Tuning a nanobody against a DUF3887 protein

The target was a DUF3887 domain-containing protein from Flavobacteriaceae.

Target sequence: MRNKLLLISSLLLLLGHLRANAQNEHQIITDEFFRRYETDPLEAMDFAFTTNKWLNRNRIAIEQLKNNFKELRPQLGEYFGFEKLKESQITDRLRLATFMVRYDRQPLRFTFILYKPNDFWRVHNLKYDDSLVEDLENMLRE

Starting nanobody, numbered straight along the chain: QVQLVESGGGLVQAGGSLRLSCAASGSIDDFKWMGWYRQAPGKQRELVAAIDEDGDTDYADSVKGRFTLSRDNAKNTVYLQMNSLKPEDTAVYYCNVKLDGEYWGQGTQVTVSS

Modelled complex:
């Protein structure tokens, strides 16, 4: 009885770990993005777009996004980290994830759409904005 | 390591043409993307023409129909044909190649006079 309970408990912990790991597969891209972002936000953006060759071929649009970030950078100040805000999904194959990036002068929001058409995740879309404070104020008006 | 050397810049009147060349010292066959940037005084460097590993090209709206990016694999060289040049095209033009790392040339000056 006791040995069967310990084996069942150990198997349940392993199954729980495997299930949690499978559910978090899409986070490999966003985890790698923010690991790169700490050192070089522009390189992190290139990494995200390289996960999807159909998106990455639009080099003019990608470079404009990076240039807009450079123009925003003086308004941000020092980087202090990030945190997940919200995740939504249509299915386990199409997910939206939003993050707050903590800067000294203001927060920045990054939004990812992640898509798994086959065995591999890719970025379907990446964008950022500085509207979190405005959104918070609008929530109070509701 | 890859070294990129631009050439073909110069002074030209509006409406004229120039052809820029970017010669690579090593193989660029495994590139992820490559292209031409330009930087005018007091402005950010901007991408004006790019080509991906499948050969698809992308152009900034300001140069579409006037600039053509091409590649000569045998010569390991990338070209930018610039037609119908305008004073607004005056800038230093840089060749860029993304392989495992990112490589840049030192730039070539293009000046378009009225």
């Amino acid at each position: 009885m006791r040995n069967k309970l310990l084996l069942i408990s150990s198997l349940l912990l392993l199954l729980g770990h495997l299930r949690a790991n499978a559910q978090n597969e899409h986070q490999i891209i966003t985890d790698e993005f923010f690991r790169r972002y700490e050192t070089d936000p522009l390189e992190a953006m290139d990494f995200a777009f390289t996960t999807n060759k159909w998106l990455n071929r639009n080099r003019i649009a990608i470079e404009q996004l990076k240039n807009n970030f450079k123009e925003l950078r003086p308004q941000l100040g020092e980087y202090f980290g990030f945190e997940k805000l919200k995740e939504s999904q249509i299915t386990d194959r199409l997910r939206l994830a939003t993050f707050m990036v903590r800067y000294d002068r203001q927060p920045l929001r990054f939004t990812f759409i992640l898509y798994k058409p086959n065995d591999f995740w890719r970025v379907h879309n990446l964008k950022y904005d500085d509207s979190l404070v405005e959104d918070l104020e609008n929530m109070l008006r509701e | 390591q890859v070294q990129l050397v631009e050439s073909g810049g110069g002074l030209v009147q509006a409406g004229g043409s120039l052809r820029l060349s970017c010669a690579a010292s090593g193989s660029i066959d495994d590139f992820k993307w490559m292209g031409w940037y330009r930087q005018a005084p007091g402005k950010q460097r901007e991408l004006v023409a790019a080509i991906d590993e499948d050969g698809d090209t992308d152009y900034a709206d300001s140069v579409k129909g006037r600039f053509t990016l091409s590649r000569d694999n045998a010569k390991n060289t990338v070209y930018l044909q610039m037609n119908s040049l305008k004073p607004e095209d005056t800038a230093v033009y840089y060749c860029n190649v993304k392989l495992d790392g990112e490589y840049w040339g030192q730039g070539t000056q293009v000046t378009v006079s009225s």

All the structures and binding outcomes here were predicted by computer, and none was measured.

The first mutant was p.Trp33Arg, in the binder's CDR1 loop, where the tryptophan lay against Asp46, Thr50, Asn56 and Arg59 of the target. This variant was predicted to bind far less tightly than its parent, the starting design. No reliable bound structure emerged. Arginine probably could not replace the broad ring, and it would have brought a positive charge close to the target's Arg59.

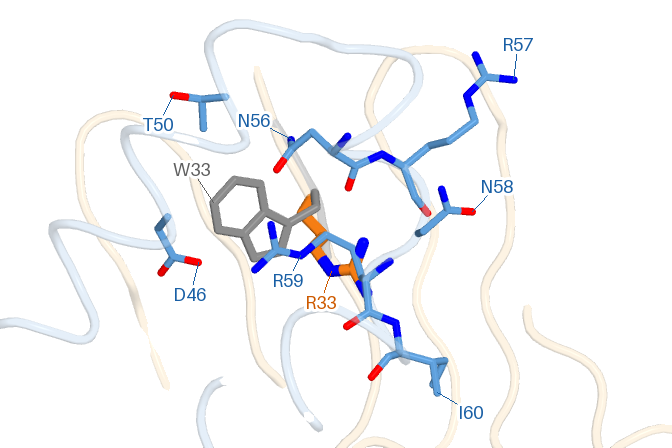
The p.Trp33Arg mutant laid onto the parent's pose near target Asp46, Thr50, Asn56 and Arg59, with the old side chain gray, the new one orange and target residues blue. Throughout, dashed lines are the polar contacts of just the one model drawn; the description keeps to bonds found in a majority of the models.

Next came p.Tyr59Lys in CDR2, where the binder's tyrosine only grazed the target's Ile60. Introduced into the parent, it produced a predicted loss in binding. The lysine grazed Ile60 too, so the contacts did not explain the drop.

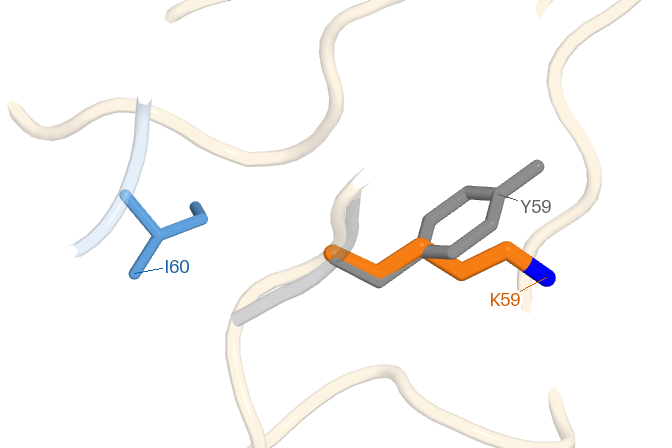
The p.Tyr59Lys substitution beside target Ile60.

The neighboring CDR2 substitution, p.Asp58Val, replaced an aspartate that hydrogen bonded to the target's backbone at Arg59 and Ile60 and also rested against Ile60. The predicted call was sharply reduced binding. The mutant could not be placed on the target with confidence. Valine is similar in size but has no side-chain oxygens, which suggested that those backbone bonds mattered.

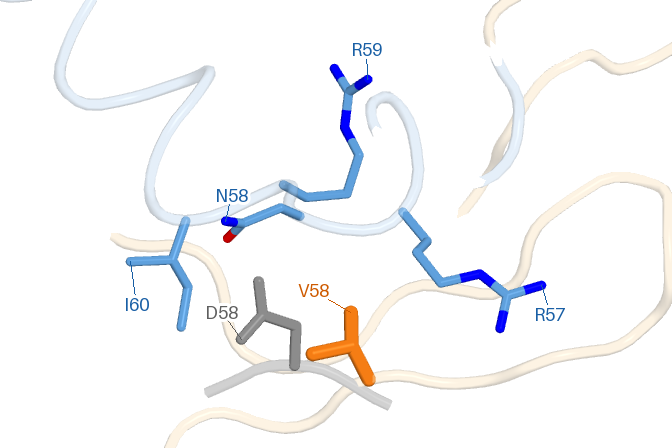
The p.Asp58Val substitution with target Arg57, Asn58, Arg59 and Ile60.

In p.Ala50Phe, a ring replaced a small CDR2 side chain that sat against the target's Arg59. This variant was expected to bind much more weakly than the parent. Its placement on the target was uncertain, and the simplest reading was that a phenyl ring did not fit where a methyl group had.

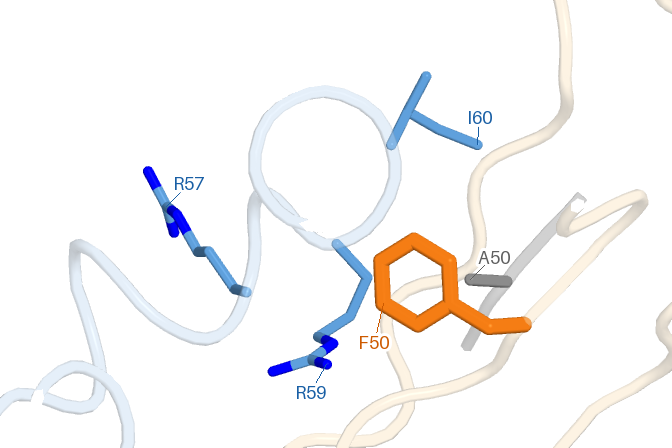
The p.Ala50Phe substitution with target Arg57, Arg59 and Ile60.

The same alanine, with its contact to target Arg59, was then changed by p.Ala50Tyr. In the parent, this produced a large loss in computed binding. Again there was no dependable complex. Adding a hydroxyl did not rescue the ring, pointing to bulk as the shared problem.

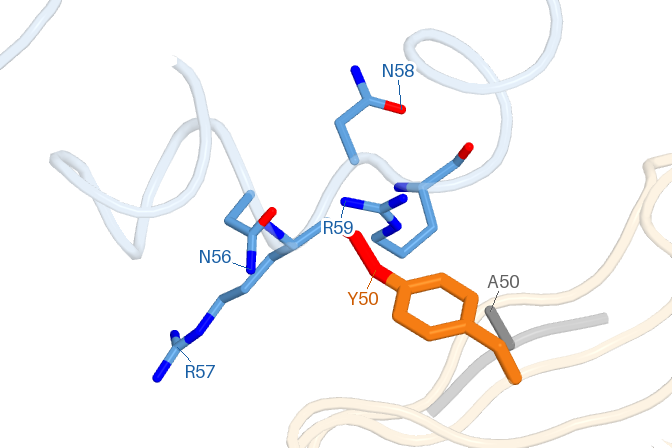
The p.Ala50Tyr substitution with target Asn56, Arg57, Asn58 and Arg59.

Over in CDR3, p.Lys98Phe replaced a lysine that had no consistent contact with the target. The prediction was enhanced binding, and this mutant became the parent. The ring settled against Glu43, Asp46, Phe47 and Thr50 on a target helix. Even with acidic residues nearby, this patch seemed to suit a flat, nonpolar group better than a flexible positive one.

Other contacts shifted too. The binder's Lys32 now touched target Thr50 and made a backbone hydrogen bond to Asn56, while the binder's Asp100 made one to target Arg36. The binder's Trp33 let go of Asp46, Thr50 and Asn56.

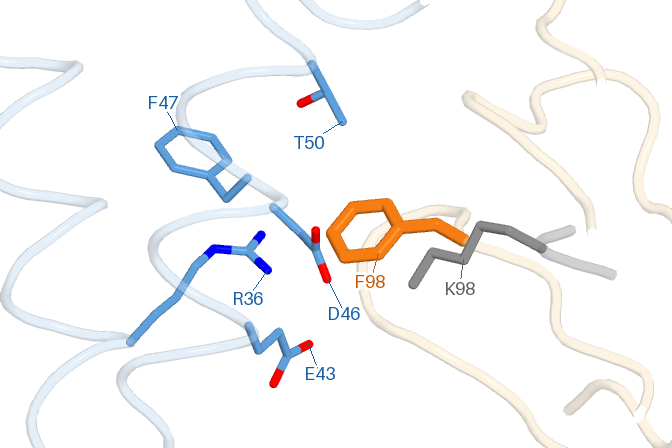
The p.Lys98Phe substitution with target Arg36, Glu43, Asp46, Phe47 and Thr50.

The substitution p.Met34Leu changed a CDR1 residue with no lasting target contact. The variant was modelled as binding far less tightly than the parent. Leucine made no steady contact either, but the salt bridge between binder Asp52 and target Arg57 disappeared. This position usually points into a nanobody's core, so a branched side chain may have disturbed the loops from beneath.

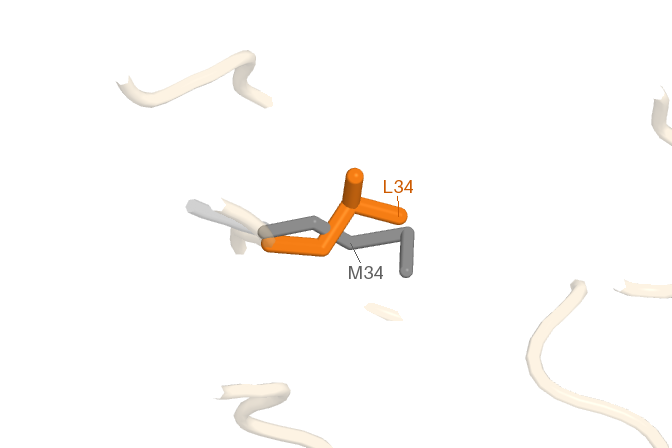
The p.Met34Leu substitution, with no target residue close enough to be drawn.

With p.Phe98Gln, a polar amide replaced the CDR3 ring lying against target Glu43, Asp46, Phe47 and Thr50. This produced a steep drop in predicted binding. No convincing bound arrangement was found, presumably because glutamine could not cover the patch as the ring had.

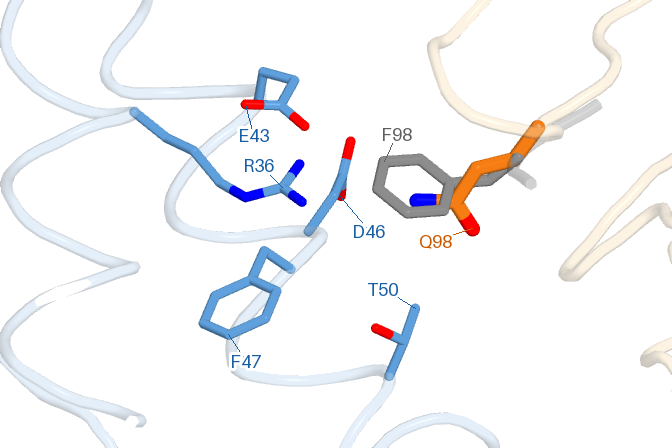
The p.Phe98Gln substitution with target Arg36, Glu43, Asp46, Phe47 and Thr50.

Back in CDR1, p.Lys32Gly removed a side chain from a residue that touched target Thr50 and hydrogen bonded through its backbone to Asn56. The computed verdict was greatly reduced binding. Glycine kept the backbone bond but lost Thr50, and binder Asp52 no longer leaned on target Arg57. There were gains as well: binder Trp33 returned to Asp46 and Thr50, and binder Glu102 moved away from target Asp40 and formed a salt bridge with Lys66. These evidently did not compensate, perhaps because glycine also loosened the loop.

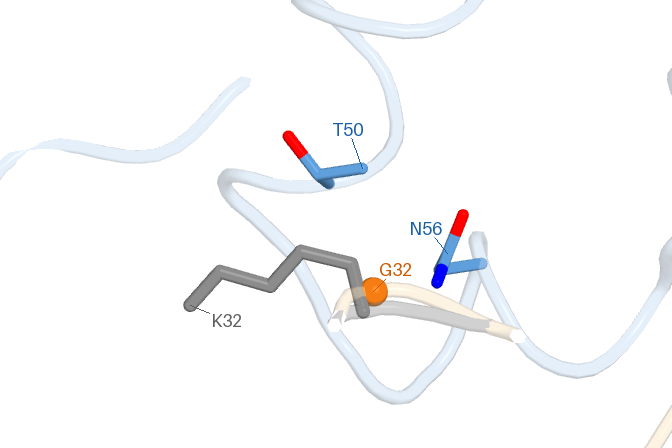
The p.Lys32Gly substitution with target Thr50 and Asn56.

The CDR3 substitution p.Glu102Ala removed a negative charge that sat near the target's negatively charged Asp40 and Asp46. This variant was predicted to bind about as tightly as the parent and was not kept. Alanine merely brushed target Glu43. Relieving the apparent repulsion was not enough by itself.

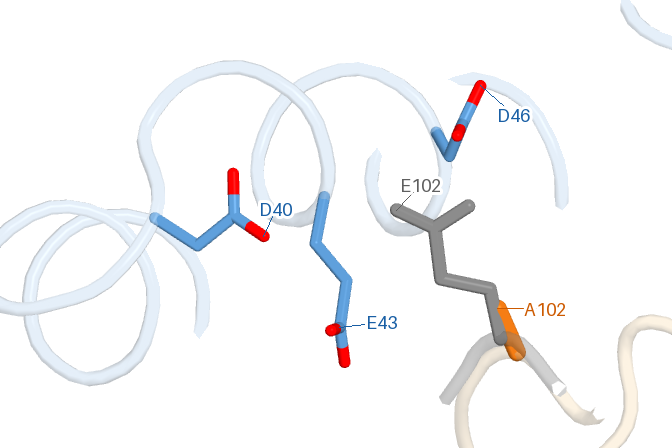
The p.Glu102Ala substitution with target Asp40, Glu43 and Asp46.

That glutamate, still close to target Asp40 and Asp46, was next replaced through p.Glu102Tyr. Introduced into the parent, it produced a predicted gain in binding and was carried forward alongside p.Lys98Phe. The tyrosine lay against target Glu43 and Asp46 and hydrogen bonded to Asp46 and Lys66. Since alanine had also removed the charge, to no effect, the benefit probably came from these new contacts.

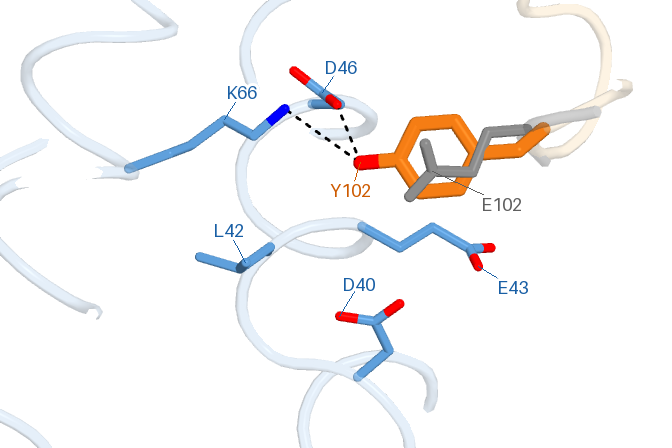
The p.Glu102Tyr substitution with target Asp40, Leu42, Glu43, Asp46 and Lys66.

In CDR2, p.Asp58Tyr replaced the aspartate that by now touched target Asn58 and Ile60 while still bonding to the backbone of Arg59 and Ile60. The predicted call was a major reduction in binding. Tyrosine bonded to the backbone of target Arg57 instead and rested on Arg57 and Arg59. The binder's Leu47 lost Arg59 and Ile60, and its Ala50 lost Arg59. New contacts, from binder Gln44 and Arg45 to target Lys70 and from binder Tyr102 to target Leu42, suggested that the nanobody had shifted. Like valine, tyrosine apparently could not reproduce the aspartate's hold on the backbone.

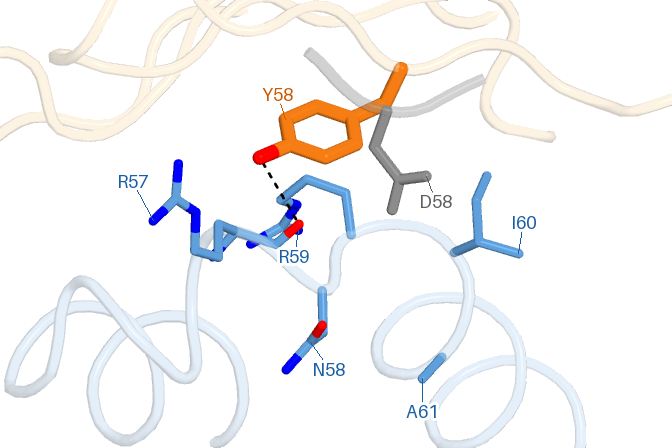
The p.Asp58Tyr substitution with target Arg57, Asn58, Arg59, Ile60 and Ala61.

The mutant p.Gly101Lys added a long, positive side chain to CDR3, where glycine had only skimmed target Arg36 and Glu43. It was expected to bind about as well as the parent, which stayed unchanged. Lysine made just a glancing contact with Glu43, so an opposite charge nearby did not translate into a salt bridge.

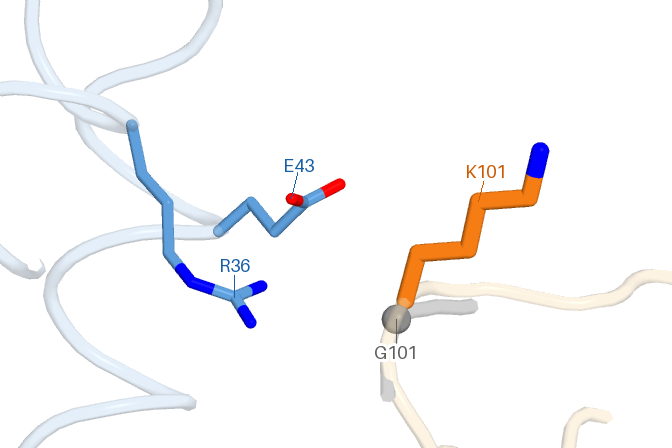
The p.Gly101Lys substitution with target Arg36 and Glu43.

Then p.Phe98Asp put a short acid in place of the binder's ring against target Glu43, Asp46, Phe47 and Thr50. This caused a large loss in modelled binding. The mutant had no trustworthy position on the target. Like glutamine, aspartate gave up the ring's surface, and it probably also repelled Glu43 and Asp46.

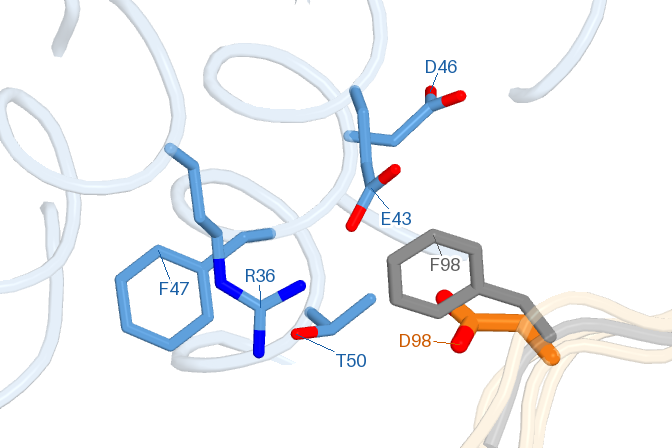
The p.Phe98Asp mutant laid onto the parent's pose, with target Arg36, Glu43, Asp46, Phe47 and Thr50.

The CDR2 substitution p.Asp56Phe replaced an aspartate that both touched the target's Arg57 and formed a salt bridge with it. The prediction was stronger binding, and the mutant became the new parent. Phenylalanine gave up the salt bridge but stayed against Arg57. An aromatic face can pair well with arginine's flat, charged tip, and binder Asp52 was still there to balance the charge, which may explain why the trade paid off.

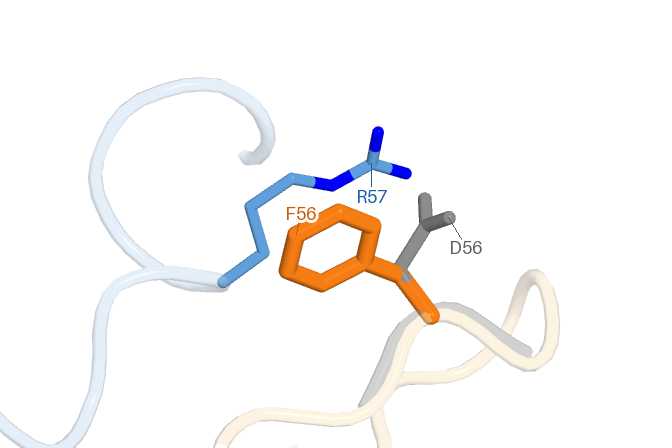
The p.Asp56Phe substitution beside target Arg57.

In p.Phe98Tyr, a hydroxyl was added to the CDR3 ring that contacted target Glu43, Asp46, Phe47 and Thr50. The variant was predicted to bind about as tightly as the parent, so phenylalanine stayed. Tyrosine lay against Glu43, Asp46 and Thr50 and hydrogen bonded to Glu43 and the backbone of Phe47. Those bonds may only have repaid the cost of taking the hydroxyl out of water, leaving the ring as the important feature.

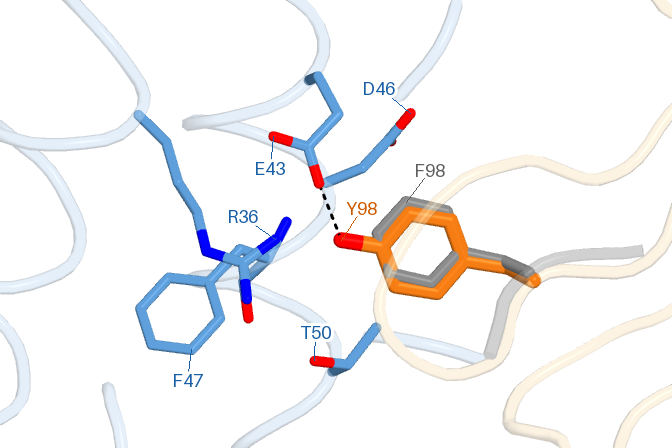
The p.Phe98Tyr substitution with target Arg36, Glu43, Asp46, Phe47 and Thr50.

The best design overall was p.Asp56Phe/p.Lys98Phe/p.Glu102Tyr. It was predicted to bind far better than the starting nanobody, with a confidently modelled interface.

Final sequence: QVQLVESGGGLVQAGGSLRLSCAASGSIDDFKWMGWYRQAPGKQRELVAAIDEDGFTDYADSVKGRFTLSRDNAKNTVYLQMNSLKPEDTAVYYCNVFLDGYYWGQGTQVTVSS

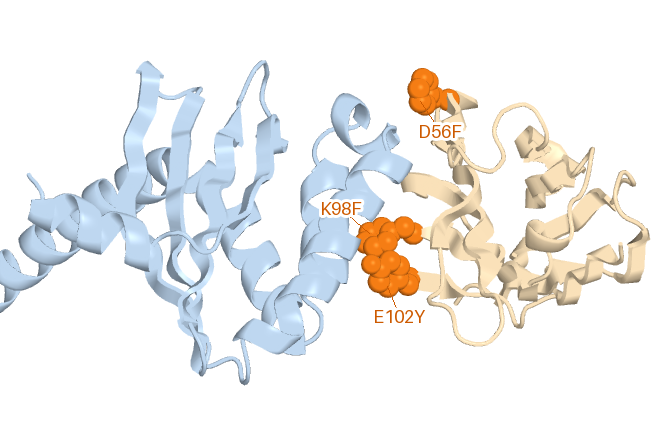
The whole final complex, with the target pale blue, the binder pale orange and the side chains that differ from the start shown as orange spheres.

For this target, the predictions favored aromatic side chains at three binder positions. Position 98 needed phenylalanine or tyrosine against the target's helical patch of Glu43, Asp46, Phe47 and Thr50. Position 102 favored tyrosine, combining surface contact with a hydrogen bond to target Asp46. Position 56 preferred phenylalanine to aspartate against target Arg57.

They also favored keeping the binder's Asp58 on the target backbone at Arg59 and Ile60, a small Ala50 and a broad Trp33 against Arg59, Lys32 against Thr50, and Met34 and Tyr59 despite their limited contact. The binder's Asp52 and Asp54 supplied salt bridges to the target's basic stretch at Lys53 and Arg57, and framework Tyr37 and Leu47 met the target around Ile60 and Glu63, though none of those four was varied.

The changes to avoid, by these predictions, were rings at binder position 50, valine or tyrosine at 58, glutamine or aspartate at 98, arginine at 33, glycine at 32, leucine at 34 and lysine at 59. Simply removing a charge at 102 or adding one at 101 brought no predicted benefit. The gains came where a ring found target surface to lie against.